The target is YedF, a bacterial sulfurtransferase-like selenium metabolism protein.

Target sequence: MGEQPAPSCQAPAAGPRVVAMVASDRFGEGEEELGRILMRAFIKTLKDVDPRPGKVIFANAGVRLTTEGSDLIDDIRALESGGVEIISCGTCLDYYRLLDKLQVGVASNMYEIASTLVQADRIVRP

Starting nanobody, numbered sequentially along the chain: EVQLVESGGGLVQAGGSLGLSCSASGLTFSDNWMGWYRQAPGKQREFVARISTSGNTNYADTVKGRFTISRDNAKNTVYLQMNSLKPEDTAVYYCSSMIDTSPPYWGQGTLVTVSS

Co-folded model of the target and the binder:
């Protein structure tokens, strides 16, 4: 009694999906300088936490962290080299005129970003 | 019905140049981000280049300085000029189109073979 495979709804290949949604270059709300210090510390620490996010999404002002001028490029590249998927909001990059300055990861659209967040098992939003 | 049709693929010697084009129909071309991806045998499809609705461009590190993406909205066509080609550039090249709120559309691909 064979059943046809369901129409190409591939089950997610990964186990628990942890996604970090970095929507700002500052951690939380409050003093701007402290927020930047904390965001830098958060990103630098991600390689050492367990479970580590499988995807890190940068959107809004967060795309400043994946582009030229960011002091976090090497840390984010280390995450990518370790198998973490790095995604930046393409509309956000284009808005800030940073698309040609993206230094790590890939640009993607809101459809992929929203789909990723909806399918996540855990979302970390600093 | 959205259709993306690539052309310009072929055999070229290492160090040579090749221009790809992709004609789009069934979409409002000027509202779409256009791009090129490639897939070598046994490898995952990888990003090559993209161009936004405002004309901003982005390239994979492996092709920067050698490849140039451009678009002609009057002809509903996106181009990929490939210079200083290497055997590692051998792949099927796919045209893509994307608006912010939907999955991308894909062409059928055109084969580029770079011989040494």
């Amino acid at each position: 009694m064979g059943e046809q495979p369901a129409p190409s709804c591939q089950a997610p290949a990964a186990g628990p999906r942890v996604v970090a949604m970095v929507a700002s270059d500052r951690f939380g709300e409050g003093e701007e300088e402290l927020g930047r210090i904390l965001m830098r510390a958060f990103i630098k620490t991600l390689k050492d936490v367990d479970p580590r996010p499988g995807k890190v999404i940068f959107a809004n002002a967060g795309v400043r962290l994946t582009t030229e001028g960011s002091d976090l490029i090497d840390d984010i590249r280390a995450l990518e080299s370790g198998g973490v998927e790095i995604i930046s909001c393409g509309t956000c990059l284009d808005y800030y005129r940073l698309l040609d300055k993206l230094q790590v990861g890939v640009a993607s659209n809101m459809y992929e970003i929203a789909s990723t967040l909806v399918q996540a098992d855990r979302i970390v939003r600093p | 019905e959205v259709q993306l049709v690539e052309s310009g693929g072929g055999l070229v010697q290492a160090g040579g140049s090749l221009g790809l084009s992709c004609s789009a129909s069934g979409l409002t071309f000027s509202d779409n981000w256009m791009g090129w991806y490639r897939q070598a045998p046994g490898k995952q499809r990888e990003f090559v280049a993209r161009i936004s609705t405002s004309g901003n461009t982005n390239y994979a590190d492996t092709v920067k300085g050698r490849f140039t993406i451009s678009r002609d909205n009057a002809k509903n066509t996106v181009y990929l000029q490939m210079n200083s080609l290497k055997p590692e550039d051998t792949a099927v090249y796919y045209c893509s189109s994307m608006i912010d709120t939907s999955p991308p559309y894909w062409g059928q691909g055109t084969l580029v073979t770079v011989s040494s």

Every structure and binding outcome here is computed, and none has been measured.

Trial 1 edits the binder's Pro103 to Ser. Which binds more strongly, the variant or its parent, the best design so far?

Result: The parent is predicted to bind more strongly. Pro103, in the CDR3 loop, rests against the target's Tyr111. The variant cannot be placed reliably, but serine probably offers that aromatic ring less nonpolar surface and leaves the loop more flexible.

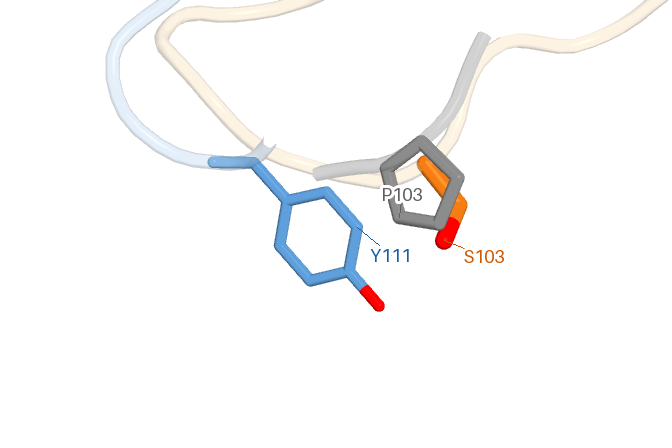
Pro103 to Ser overlaid on the parent's pose near target Tyr111, with the old side chain gray, the new one orange and the target blue. Throughout, dashed lines are the polar contacts of just the one model drawn; a bond that most other predictions lack is treated as absent in the text.

Trial 2: are Thr57 to Asn, Asp100 to Phe and Ser102 to Tyr bad news for binding?

Result: Yes, predicted binding suffers badly. The binder's Asp100 hydrogen-bonds to target Thr91 and the Met110 backbone, while its own backbone bonds to Asn109, Met110 and Tyr111. Binder Ser102 adds a backbone bond to target Asn109, whereas Thr57 only grazes the surface. No convincing binding arrangement emerges, and this trial cannot apportion the blame.

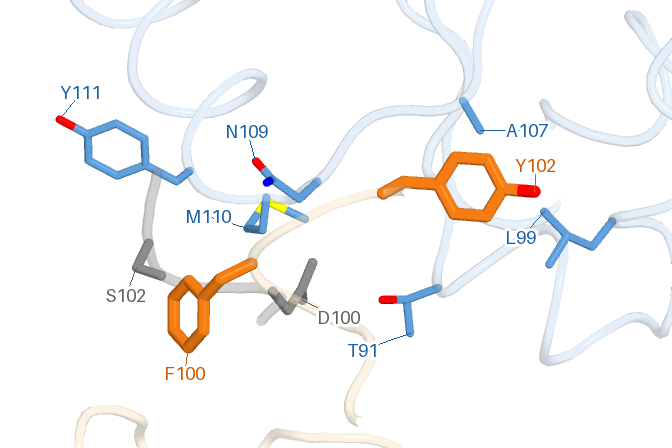
Asp100 to Phe and Ser102 to Tyr, with target Thr91, Asn109, Met110 and Tyr111.

Trial 3 makes only the binder edit Asp100 to Phe. Better binder, worse binder or equivalent?

Result: A far worse binder in the prediction. This edit alone is enough to leave the binding position uncertain. Phenylalanine cannot replace the carboxylate's hydrogen bonds, and its ring may fit poorly beside target Thr91.

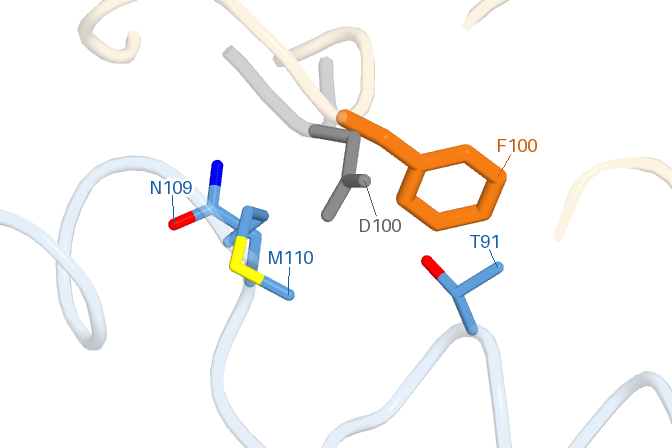
Asp100 to Phe, with target Thr91, Asn109 and Met110.

Trial 4: do Arg50 to Ser, Ser52 to Arg and Ser54 to Lys hurt binding?

Result: Yes, computed binding falls sharply. In the parent's CDR2 loop, Arg50 bonds to the backbone of target Ala107, and both serines bond to target Asp94. Positive charges might seem to suit that aspartate, yet the variant finds no dependable fit. Long side chains may lack room where small hydroxyls sit comfortably.

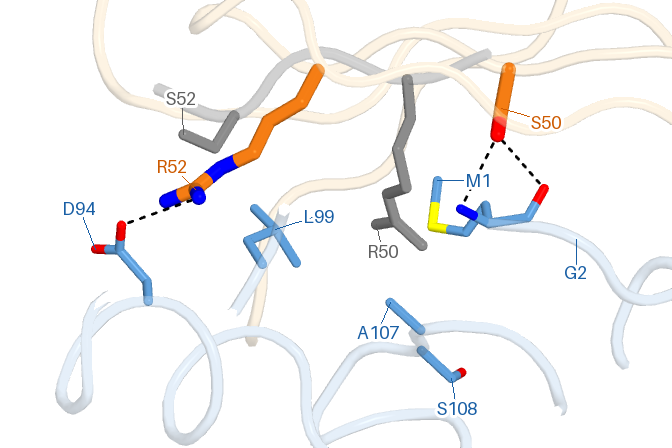
Ser52 to Arg and Arg50 to Ser, with target Asp94, Leu99 and Ala107.

Trial 5: does editing the binder's Asp100 to Glu make it stronger than the parent?

Result: Yes, it is predicted to be stronger, and the edit is carried forward. Glutamate keeps the charge, the bond to target Thr91 and the bonds made by its own backbone. It also lies against target Asn109, so the extra carbon may improve the fit in this parent.

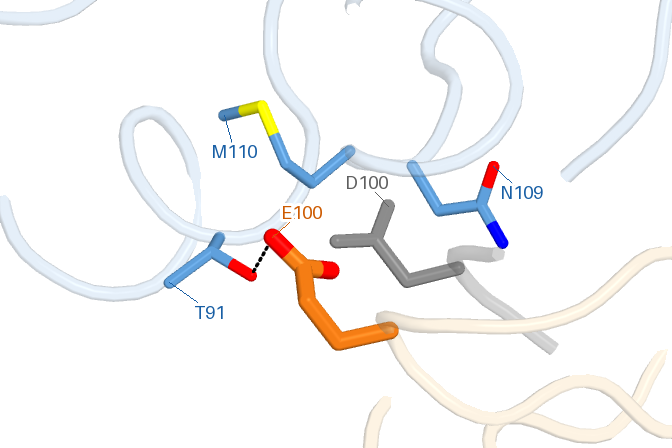
Asp100 to Glu, with target Thr91, Asn109 and Met110.

Trial 6: is a variant with Ser96 to Thr, Met98 to Trp and Ser102 to Gly a poorer binder than the parent?

Result: No, it is modelled as a better binder, and all three edits stay. Met98 touches target Asn109, and the broader tryptophan covers Ser108 too. Gly102 preserves the backbone bond to target Asn109, which needs no side chain, and position 96 makes no consistent contact either way. The added packing is a plausible cause, but no edit is tested alone.

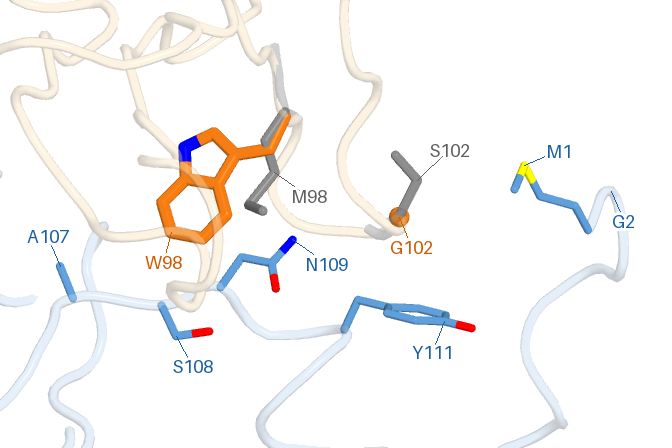
Met98 to Trp and Ser102 to Gly, with target Ser108, Asn109 and Tyr111.

Trial 7 combines Ser52 to Tyr, Thr53 to Asp and Asn58 to Val. Which binds more strongly, variant or parent?

Result: The parent, by a wide predicted margin. Tyr52 gives up a hydrogen bond to target Asp94 for packing, and Asp53 brings a negative charge close to that same acid. Val58 still meets target Leu99. The binder shifts, taking its Trp33 and Asn56 off Leu99 and breaking the backbone bond between its Thr57 and target Asp100. Crowding and repulsion may both contribute.

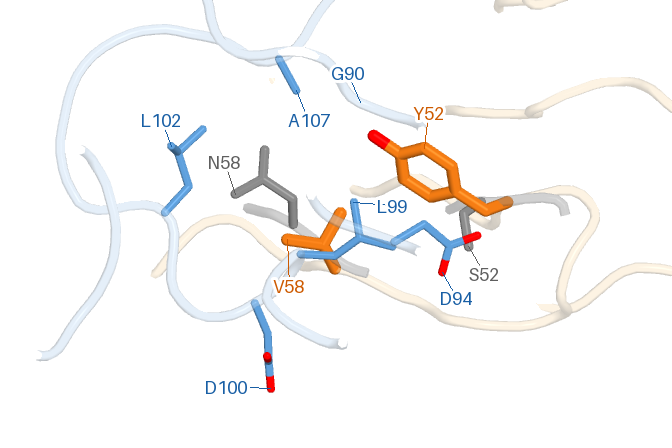
Ser52 to Tyr and Asn58 to Val, with target Asp94, Leu99 and Asp100.

Trial 8: do Ser52 to His, Trp98 to Gln and Glu100 to Leu spell trouble?

Result: Yes, binding is expected to suffer greatly. The edits replace the hydroxyl that bonds to target Asp94, the ring against Ser108 and Asn109, and the carboxylate that bonds to Thr91. The modelled complex is too uncertain to show new contacts, perhaps because both CDR2 and CDR3 are disturbed.

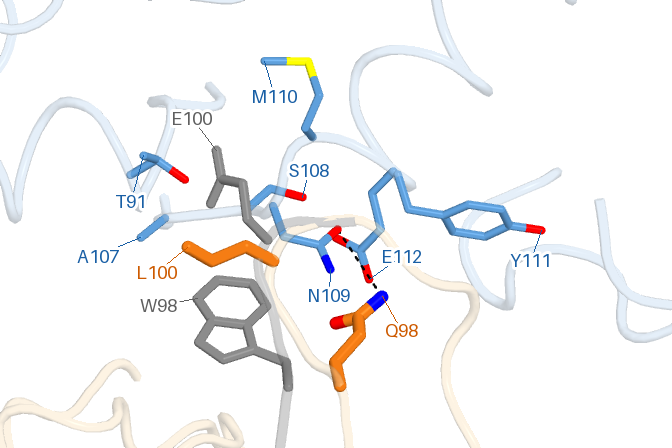
Glu100 to Leu and Trp98 to Gln, with target Thr91, Ser108, Asn109 and Met110.

Trial 9: does Arg50 to His give a better, worse or equivalent binder?

Result: A better predicted binder, which becomes the parent. Arginine bonds to the backbone of target Ala107, whereas histidine nestles against that residue. The binder's framework residue Phe47 now reaches target Val106, although Trp98 leaves target Ser108. A compact ring may let the binder settle closer to this nonpolar stretch of strand.

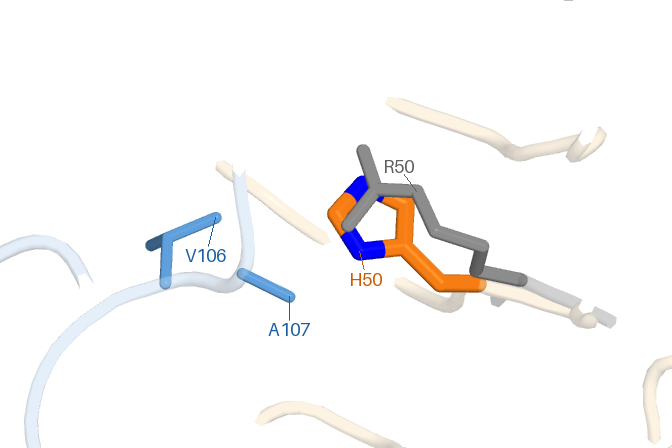
Arg50 to His, with target Val106 and Ala107.

Trial 10: does Ser52 to Tyr, by itself, hurt binding?

Result: Yes, the predicted loss is large. Tyrosine presses against target Gly90, Asp94 and Leu99, but the hydrogen bond to Asp94 disappears. The binder moves, and its Trp33 loses Gly90 and Leu99. The new ring seems to compete for surface that tryptophan already covers.

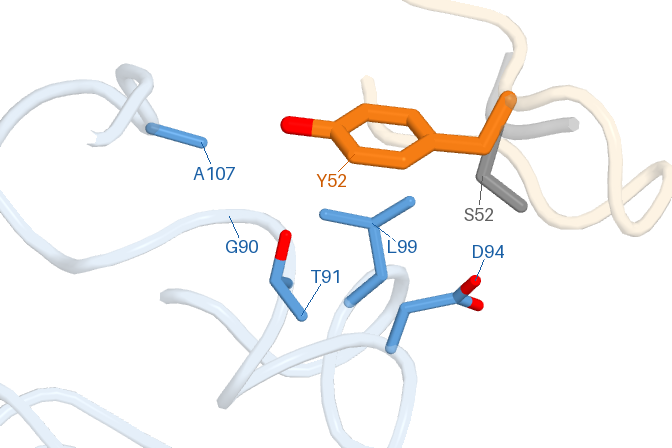
Ser52 to Tyr, with target Gly90, Asp94 and Leu99.

Trial 11: do Ser54 to Asn, Thr57 to Arg and Pro103 to Ala make a stronger binder than the parent?

Result: No, the two are predicted to be about equal, so the parent stays. Asn54 still bonds to target Asp94, and Ala103 still touches target Tyr111, suggesting that proline's ring is dispensable. Arg57 loses the backbone bond to target Asp100, while binder Asn56 gains packing against Asp94, possibly in compensation.

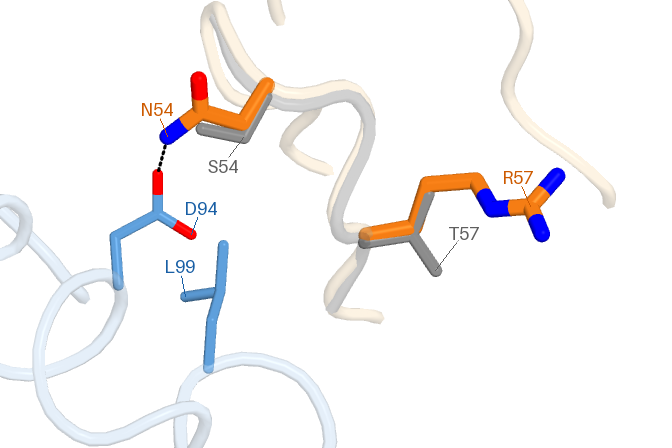
Thr57 to Arg and Ser54 to Asn, with target Asp94 and Leu99.

Trial 12: is the Gly102 to Ile variant a poorer binder than the parent?

Result: Yes, it is computed to be poorer. Position 102 keeps its backbone bond to target Asn109, but binder Glu100 loses its own, even as Trp98 regains target Ser108. A branched side chain may resist a loop shape that glycine adopts easily.

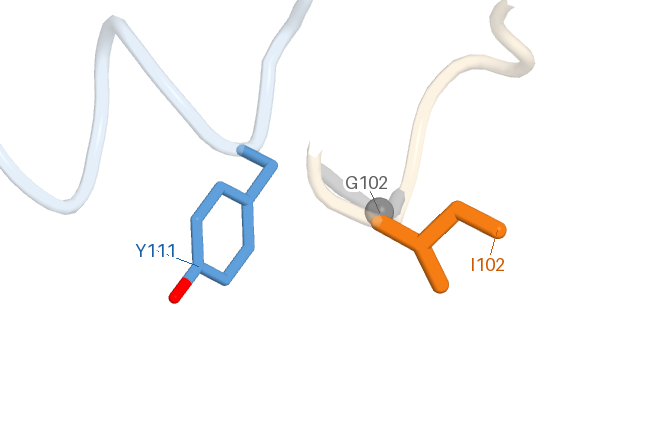
Gly102 to Ile, with target Tyr111.

Trial 13 sets Ser54 to Gly, Asn58 to Met and Gly102 to Gln against the parent. Which design binds more strongly?

Result: The parent is predicted to be far stronger. Gly54 loses the bond to target Asp94. Met58 retains contact with target Leu99 and Leu102, and Gln102 keeps the backbone bond to target Asn109. Elsewhere, binder Phe47 and His50 come away from target Val106 and Ala107. That may account for the drop, though the responsible edit is unclear.

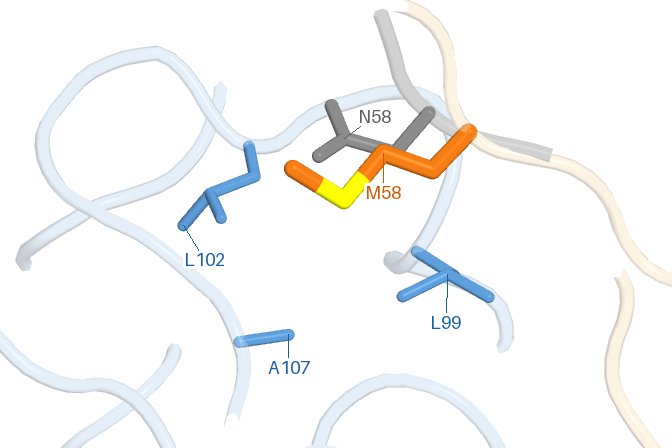
Asn58 to Met, with target Leu99, Leu102 and Ala107.

Trial 14: is Glu100 to Trp bad news for binding?

Result: Yes, modelled binding weakens. Tryptophan keeps the bonds made by its backbone and spreads across target Cys89, Thr91, Asn109 and Met110. However, the side-chain bonds to Thr91 and the Met110 backbone are gone, and the wider packing apparently cannot make up for them.

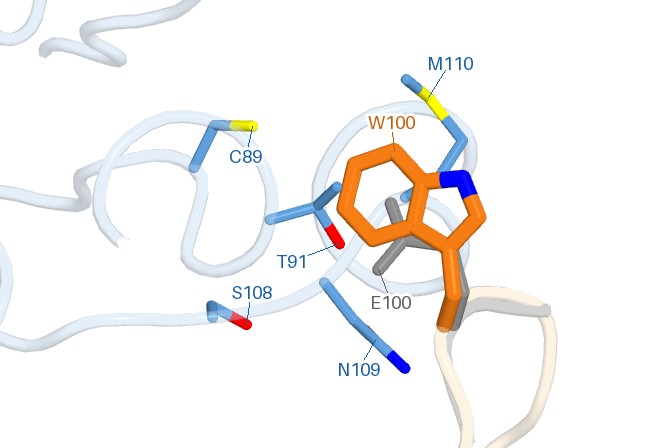
Glu100 to Trp, with target Cys89, Thr91, Asn109 and Met110.

Trial 15 returns Glu100 to Asp. Better binder, worse binder or equivalent?

Result: Roughly equivalent in the prediction, so glutamate stays. Aspartate makes the same hydrogen bonds and loses only the packing against target Asn109. Glutamate's earlier advantage may depend on neighbouring residues that have since changed, but the contacts do not settle this.

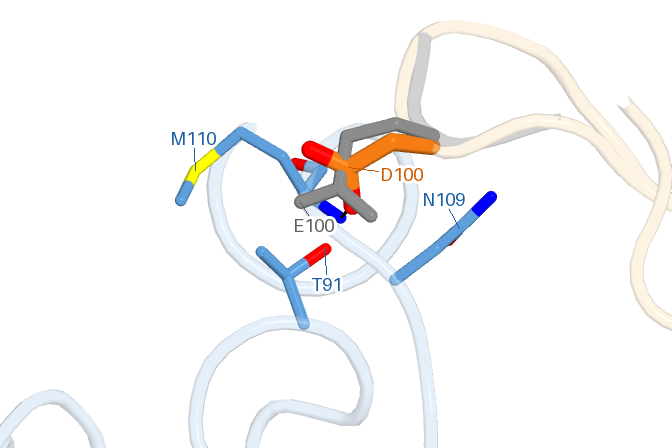
Glu100 to Asp, with target Thr91, Asn109 and Met110.

Trial 16: does Ser54 to Gly alone hurt binding?

Result: No, predicted binding is essentially unchanged, and the parent is kept. This bond to target Asp94 seems expendable, perhaps because binder Ser52 and Asn56 also hold that residue. The loss in trial 13 therefore probably involves the edits at 58 or 102, alone or in combination with this one.

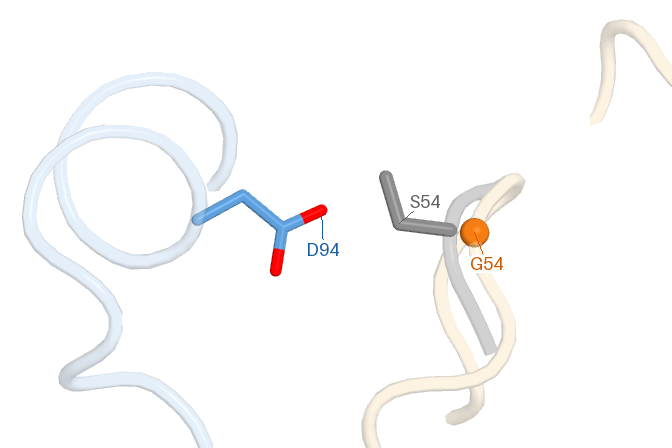
Ser54 to Gly, with target Asp94.

The best design overall comes from trial 9 and is predicted to bind far better than the start. It carries Arg50 to His, Ser96 to Thr, Met98 to Trp, Asp100 to Glu and Ser102 to Gly.

Final sequence: EVQLVESGGGLVQAGGSLGLSCSASGLTFSDNWMGWYRQAPGKQREFVAHISTSGNTNYADTVKGRFTISRDNAKNTVYLQMNSLKPEDTAVYYCTSWIETGPPYWGQGTLVTVSS

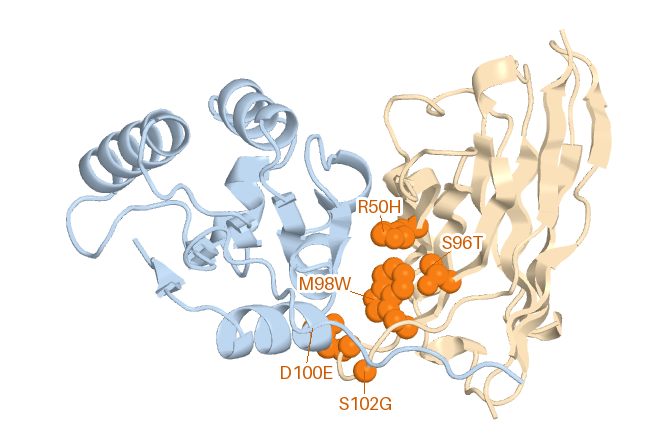
The final complex, with the target pale blue, the binder pale orange and side chains that differ from the start as orange spheres.

In CDR3, the predictions favor glutamate or aspartate at binder position 100, bonding to target Thr91 while the loop's backbone grips Asn109 through Tyr111. They also favor Thr96, Trp98 and Gly102 as a set, and a small nonpolar residue at 103 against target Tyr111.

Around target Asp94, they favor the binder's small, hydrogen-bonding Ser52, alongside Asn56 and with room for Trp33 to cover target Gly90 and Leu99. Binder position 54 is more forgiving. Along the target's Val106 and Ala107, they favor a compact His50 with Phe47 packing nearby.

The binder edits to avoid, on these predictions, are bulk at 52, hydrophobic replacements at 100, isoleucine at 102 and serine at 103. An acid at 53 also looks risky, though it is tested only alongside other edits.